# Editing a minibinder against an octopus MIB2-like protein

The starting binder covers a helical surface near the end of the target chain, where acidic and basic side chains lie beside hydrophobic ones. The target sequence comes from E3 ubiquitin-protein ligase MIB2-like isoform X3 of *Octopus vulgaris*, and the binder is a 72-residue design with two helices.

Target: MFISVRPKVEDKASQTEAQPLDILTLEVKHLHRVSKKLAGKWQQLGRELEITQDDLEIIKIDHSYSVMEQGFQMLLKWFRGCDPAKRTPQTLKEALDETECYTAAECLLSDFS

Starting binder: MSLLEIVIKIERIILMTLLQIMIIIIKILEKKGDEELRLKAYKLYVKIEKRIRRIFKKIREKVYEKEKKENQ

Folding the sequences together gives this model.
């Protein structure tokens, strides 16, 4: 495996001048707030986050009552299953930008300020 | 520190500074309540970020080629 999987190690010099995003850890509450802004784009976002189509269909069926809950459960599955090195606000922001979920992306950015 | 490592560090500083500026802009525009301008500003930020990443990718490729020639 070519990708580094170790947790981010904070350089003392970098942490003294670190950006707000570098100090804050991605938490489940951020996923919930993002899910409120996804609406029907949650499946496109899930594919960008490398959730399989089979898993997306299962989430859709299991939470057919609420599209917002479908989005939240997709994000939660990504959060629990992803490489710890990629479990970061930056990764989520990049995926939101790539899927044109700009309202959710700026919400995420504001939550970390 | 190699030239490549210096370039990577500079890119990181520039991108993080751009992010800080955008967070400030978002907060100012939230107070004004102008959602259309806020969204336009965010889209512009994304374009600028992507352009900076493309520029530094080209710089990293040139540095790699220069170091390769110096080892011949």
């Amino acid at each position: 495996m070519f990708i580094s999987v170790r947790p981010k190690v904070e350089d003392k010099a970098s942490q003294t001048e670190a950006q707000p995003l570098d100090i804050l850890t991605l938490e489940v509450k951020h996923l919930h707030r993002v899910s409120k802004k996804l609406a029907g784009k949650w499946q496109q976002l899930g594919r960008e986050l490398e959730i399989t189509q089979d898993d997306l269909e299962i989430i859709k069926i299991d939470h057919s009552y609420s599209v917002m809950e479908q989005g939240f459960q997709m994000l939660l599955k990504w959060f629990r299953g992803c490489d710890p090195a990629k479990r970061t606000p930056q990764t989520l922001k990049e995926a939101l930008d790539e899927t044109e979920c700009y309202t959710a992306a700026e919400c995420l950015l504001s939550d970390f300020s | 520190m190699s030239l490549l490592e210096i370039v990577i560090k500079i890119e990181r500083i520039i991108l993080m500074t751009l992010l800080q500026i955008m967070i400030i802009i978002i907060k100012i525009l939230e107070k004004k309540g102008d959602e259309e301008l806020r969204l336009k500003a965010y889209k512009l930020y994304v374009k600028i970020e992507k352009r900076i990443r493309r520029i530094f990718k080209k710089i990293r490729e040139k540095v790699y080629e220069k170091e390769k020639k110096e080892n011949q």

The binder's first helix lies against the target's Leu21, Leu109 and Ser113. Its second runs past the target's Tyr102 and a charged stretch from Lys93 to Glu106.

All structures and binding outcomes here are computational estimates, and none has been measured. Each trial edits the running best, initially the starting binder, and its edits carry forward only if it ranks higher.

## Phenylalanine in place of Leu19 and Tyr45

What follows from one edit on each helix? The ranking hardly moves. Binder Phe19 covers the target's Leu21 and Leu109 as leucine did, while Phe45, lacking a hydroxyl, loses the hydrogen bond to target Lys93. The binder shifts, gaining hydrogen bonds to target Gln90 and losing one to Ser110, so the changes may cancel.

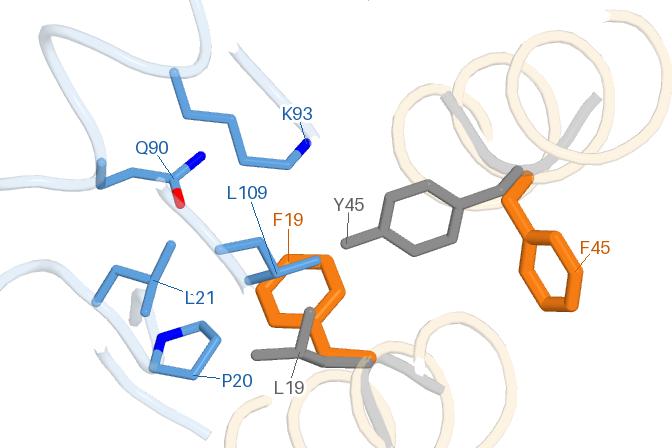
Phenylalanine at binder positions 19 and 45 near target Leu21, Lys93 and Leu109, with old side chains gray, new ones orange and target residues blue. Dashes in these pictures mark polar contacts in a single prediction; the text follows the consensus of the predictions, so the two can differ.

## Phenylalanine in place of Tyr64

Does a hydroxyl late in the second helix matter? Predicted binding stays about level. Neither ring makes lasting contact with the target.

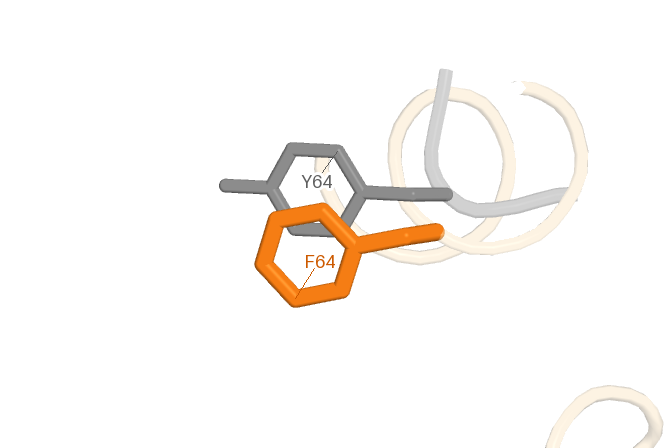
Phenylalanine in place of binder Tyr64, with no target residue near enough to draw.

## Leucine in place of Gln20

What about making this first-helix position hydrophobic? The design ranks much as before. Glutamine only grazes the target's Ala18, Gln19 and Pro20, and leucine finds no regular partner. The pose moves, and binder Arg53 loses its salt bridge to target Glu94.

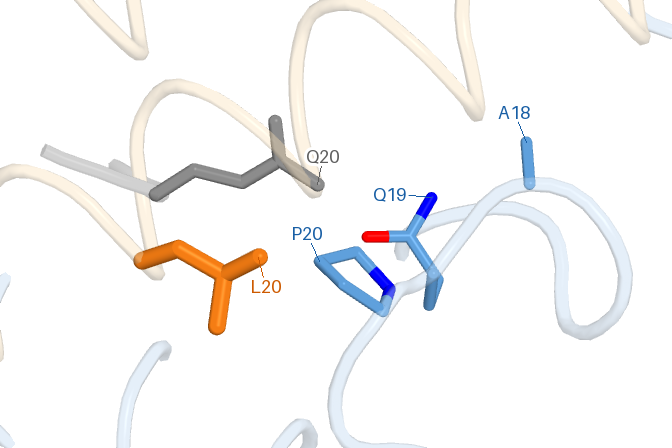
Leucine in place of binder Gln20, beside target Ala18, Gln19 and Pro20.

## Asparagine in place of Glu30, glutamate in place of Tyr42, tryptophan in place of Lys43

How do these three fare together? They are predicted to impair binding severely, and no reliable pose emerges. Originally, binder Glu30 hydrogen-bonds to target Ser110, and Lys43 rests on target Tyr102. Binder Tyr42 hydrogen-bonds to target Asp97 and lies against Tyr102, Ala105, Glu106 and Leu109. Putting an acid between acids in place of that ring is a plausible cause, though no edit is isolated.

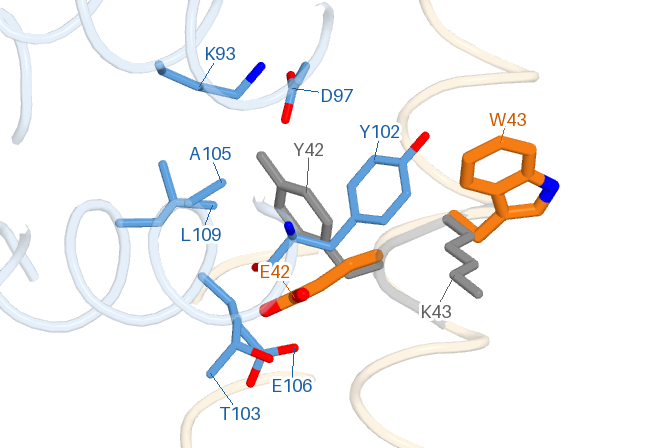
Glutamate at binder position 42 and tryptophan at 43, laid onto the earlier pose near target Asp97, Tyr102 and Glu106.

## Lysine in place of Glu30

What does reversing this first-helix charge do? It leaves the ranking essentially unchanged. The hydrogen bond to target Ser110 fades to a glancing touch, suggesting that it is dispensable.

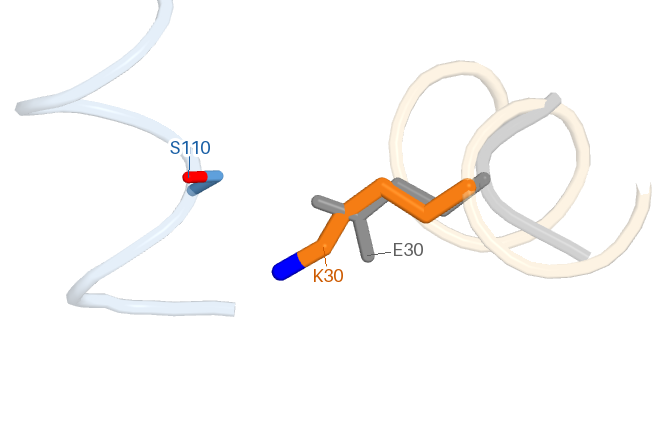
Lysine in place of binder Glu30, beside target Ser110.

## Histidine in place of Arg12, arginine in place of Tyr42

What comes of removing one arginine and adding another? The design ranks far lower and has no dependable pose. Binder Arg12 has no stable contact to lose, so suspicion falls on position 42. Designs with either charge there fare badly, which suggests that the site favors tyrosine's ring and hydroxyl.

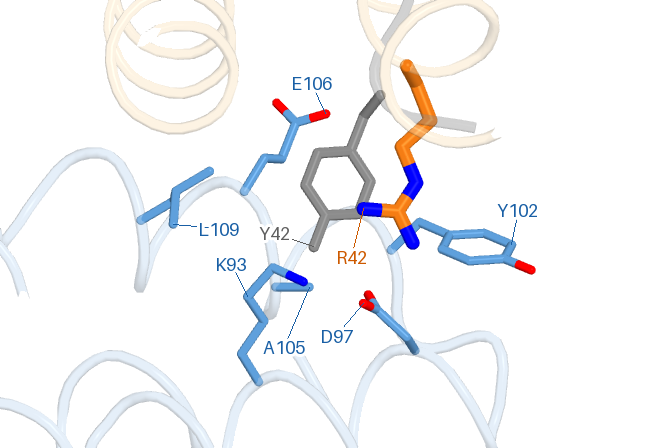
Arginine in place of binder Tyr42, laid onto the earlier pose near target Asp97, Tyr102 and Glu106.

## Valine in place of Arg12, glutamine in place of Arg38

How does the binder fare with two fewer positive charges? This pair is expected to hurt greatly, leaving the pose uncertain. Binder Arg38, on the second helix, forms a salt bridge with target Glu106 that neutral glutamine cannot reproduce. That loss is a likely cause, but valine may contribute.

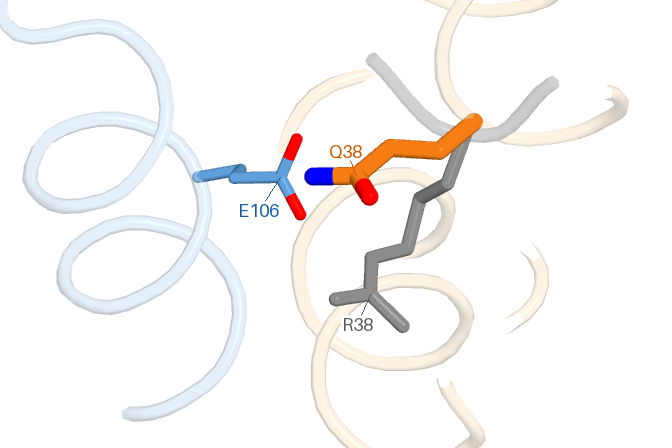
Glutamine in place of binder Arg38, laid onto the earlier pose beside target Glu106.

## Glutamine in place of Arg12 and Leu15, threonine in place of Ile24

What do three neutral, polar residues do on the first helix? They are predicted to improve binding, and this becomes the running best. None of the old side chains holds a steady contact. Now binder Gln12 hydrogen-bonds to the backbone of target Glu17 and rests on Ala18, while binder Gln15 meets target Pro20. Thr24 stays clear.

The pose shifts, bringing binder Glu11 and Arg53 to target Gln19 while giving up a few contacts around target Leu109 to Ser113. Engaging the target's loop plausibly outweighs those losses.

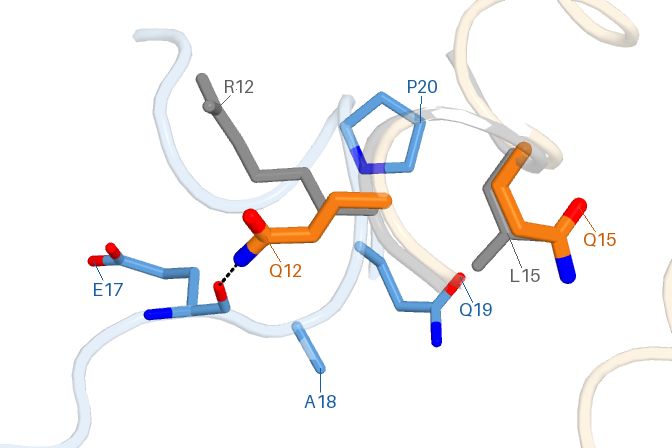
Glutamine at binder positions 12 and 15, beside target Glu17, Ala18, Gln19 and Pro20.

## Isoleucine in place of Leu19

Does moving a side-chain branch matter? The design ranks higher and takes over as the running best. Both residues touch the target's Pro20, Leu21 and Leu109, but binder Met22 and Ile23 now reach Leu109 too. Isoleucine's shape may let the helix settle more closely on this hydrophobic patch.

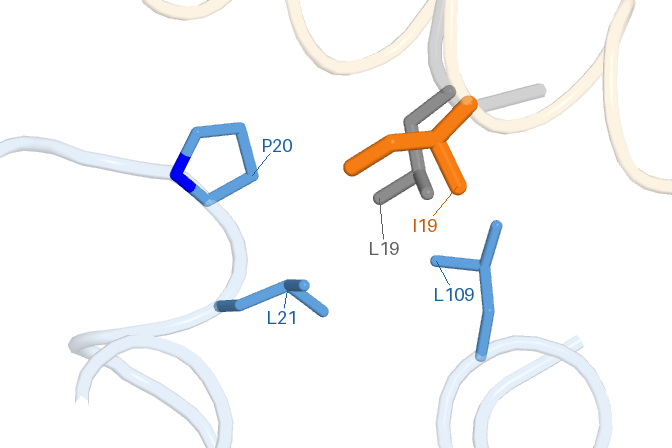
Isoleucine in place of binder Leu19, against target Pro20, Leu21 and Leu109.

## Histidine in place of Glu11, arginine in place of Lys50, tyrosine in place of Arg60

How do these edits to charged positions turn out? The ranking drops steeply. Binder Arg50 preserves the salt bridge to target Glu98. However, position 11 loses its hydrogen bond to target Gln19, and position 60 loses one to the backbone of target Ala13. Those losses seem the likelier explanation.

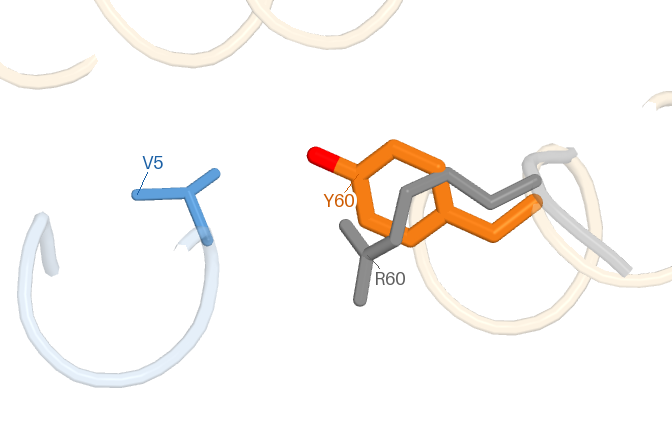
Tyrosine in place of binder Arg60, with target Val5 nearby.

## Valine in place of Ile8, glutamine in place of Glu11 and Arg60

What happens with a smaller branch and two amides? They are expected to hurt binding badly. Binder position 8 gives up only a faint touch on target Ala18, but the hydrogen bonds to target Gln19 and Ala13 vanish again. Although glutamine can hydrogen-bond, it evidently does not stand in for either charged residue here.

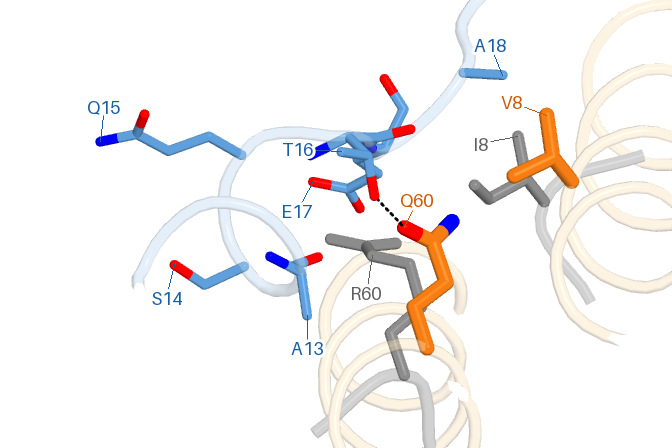
Glutamine at binder position 60 and valine at 8, near the target's stretch from Ala13 to Ala18.

## Alanine in place of Leu4, leucine in place of Ile23

What do these nonpolar swaps on the first helix change? Predicted binding is about the same. Binder Leu4 only brushes target Lys12, so alanine forfeits little. Binder Leu23 keeps the target's Leu109 and Ser113 and adds Ser110, so either isomer appears to fit.

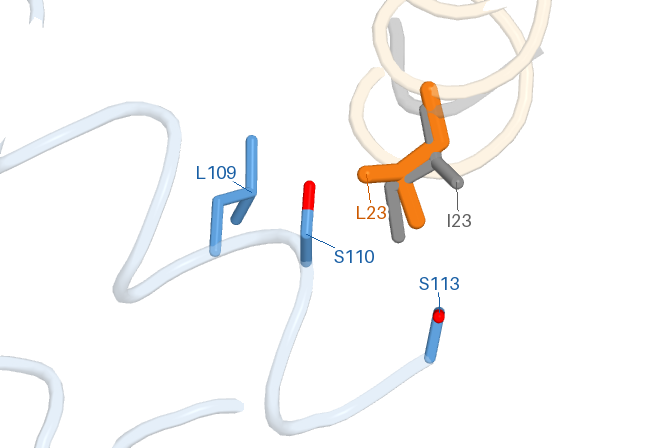
Leucine in place of binder Ile23, beside target Leu109, Ser110 and Ser113.

## Serine in place of Ile8, phenylalanine in place of Ile19, tyrosine in place of Ile23

How does the first helix fare with three isoleucines replaced? The design ranks much lower, with no trustworthy pose. Binder Ile19 and Ile23 both lie on target Leu109, where two rings may be too bulky. Phe19 was tolerated in an earlier design and serine may also matter, so the cause remains open.

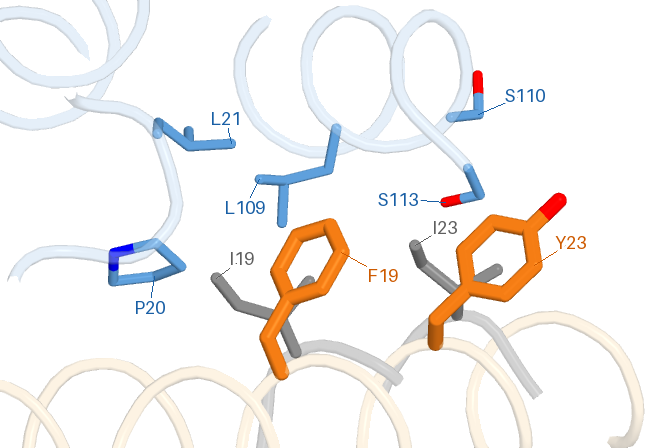
Phenylalanine at binder position 19 and tyrosine at 23, near target Leu21, Leu109 and Ser113.

## Histidine in place of Arg53

What does this second-helix edit do alone? It is predicted to impair binding sharply. Binder Arg53 lies against target Gln19 and forms a salt bridge with Glu94, linking two parts of the target. Histidine, shorter and mostly uncharged, just skims Gln19, so reach and charge probably both count.

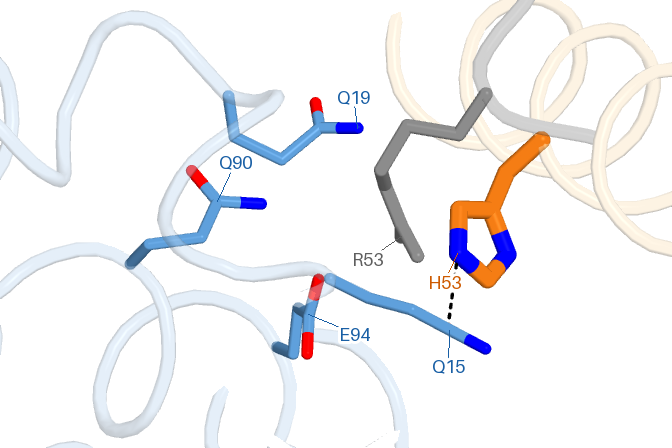
Histidine in place of binder Arg53, near target Gln19 and Glu94.

## Arginine in place of Gln12, leucine in place of Gln15

What if these positions return to their starting residues? The design ranks far lower. Binder Arg12 still touches target Ala18 but loses the backbone hydrogen bond, and Leu15 leaves target Pro20. Binder Glu11 and Arg53 also let go of target Gln19. Since Thr24 remains, this supports the glutamine pair as the source of the earlier gain, without separating the two.

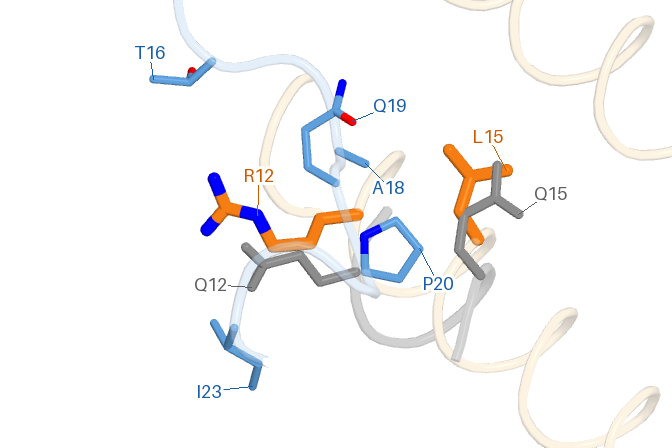
Arginine at binder position 12 and leucine at 15, near target Ala18, Gln19 and Pro20.

## Phenylalanine in place of Ile23, serine in place of Arg60

What results from enlarging one side chain and shrinking another? The combination is expected to hurt. Binder Phe23 retains the target's Leu109 and Ser113 and adds Phe112, but Ser60 loses the hydrogen bond to target Ala13. The pose also shifts, putting binder Glu30 near the like-charged target Glu106. Either edit could be responsible.

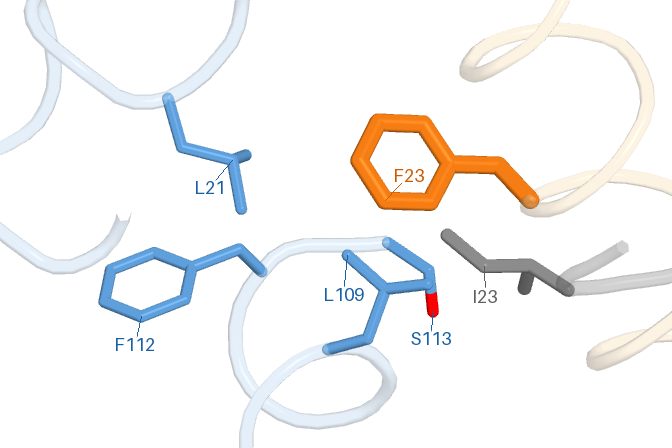
Phenylalanine in place of binder Ile23, near target Leu109, Phe112 and Ser113.

## Alanine in place of Lys50

What does trimming this second-helix side chain do? The design ranks lower. Alanine cannot form the salt bridge to target Glu98, and new contacts with the target's Thr16 and Ala18 apparently do not compensate.

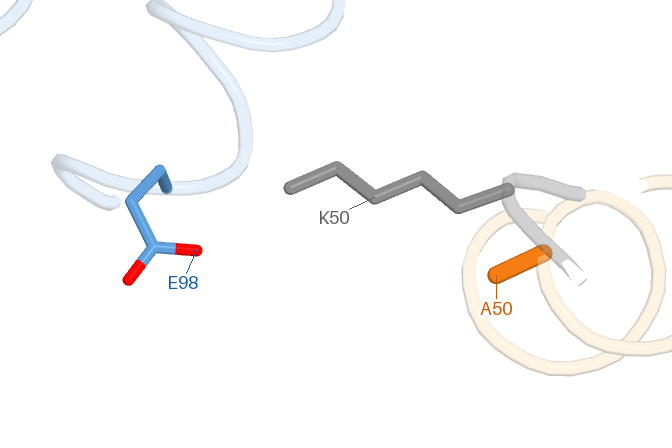
Alanine in place of binder Lys50, opposite target Glu98.

## Leucine in place of Lys9, glutamine in place of Met22

How does the design respond to these first-helix polarity changes? They are expected to help, giving a new running best. Binder position 9 has no persistent target contact either way, and Gln22 rests on target Leu109 as methionine did. The contacts do not explain the gain.

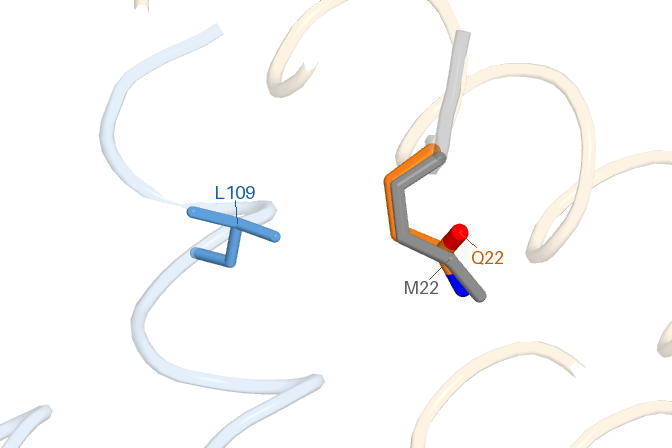
Glutamine in place of binder Met22, against target Leu109.

## What this target wants from a binder

The best design overall carries Leu9, Gln12, Gln15, Ile19, Gln22 and Thr24. It ranks far higher than the start, and its interface is predicted with confidence.

Final binder: MSLLEIVILIEQIIQMTLIQIQITIIKILEKKGDEELRLKAYKLYVKIEKRIRRIFKKIREKVYEKEKKENQ

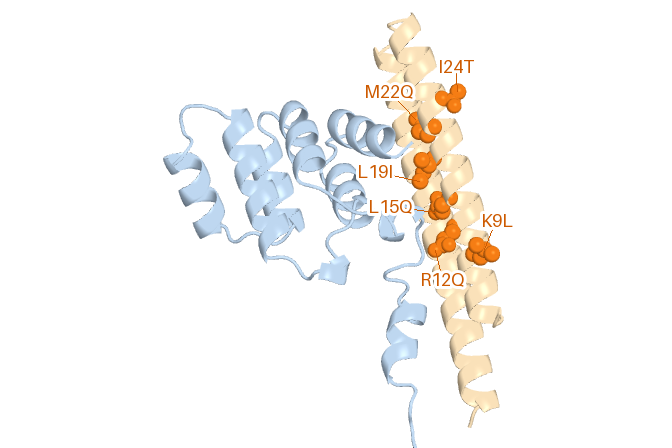
The final complex, with the target pale blue, the binder pale orange and side chains that differ from the start as orange spheres.

On the second helix, the predictions favor long, positive side chains facing the target's acids: binder Arg38 at Glu106, Lys50 at Glu98 and Arg53 at Glu94. They also favor binder Tyr42, whose ring packs on the target's helices while its hydroxyl bonds to target Asp97.

On the first helix, they favor branched hydrophobic residues over target Leu109, with isoleucine at binder position 19 and isoleucine or leucine at 23. The target's stretch from Ala13 to Pro20 appears to suit polar partners: the binder's Gln12 and Gln15, and probably Glu11 and Arg60.

The predictions argue against shortening and neutralizing binder positions 50 and 53. Less certainly, because other edits came along, they also argue against neutralizing 38, placing a charge at 42, replacing Glu11 or Arg60, or putting rings at both 19 and 23.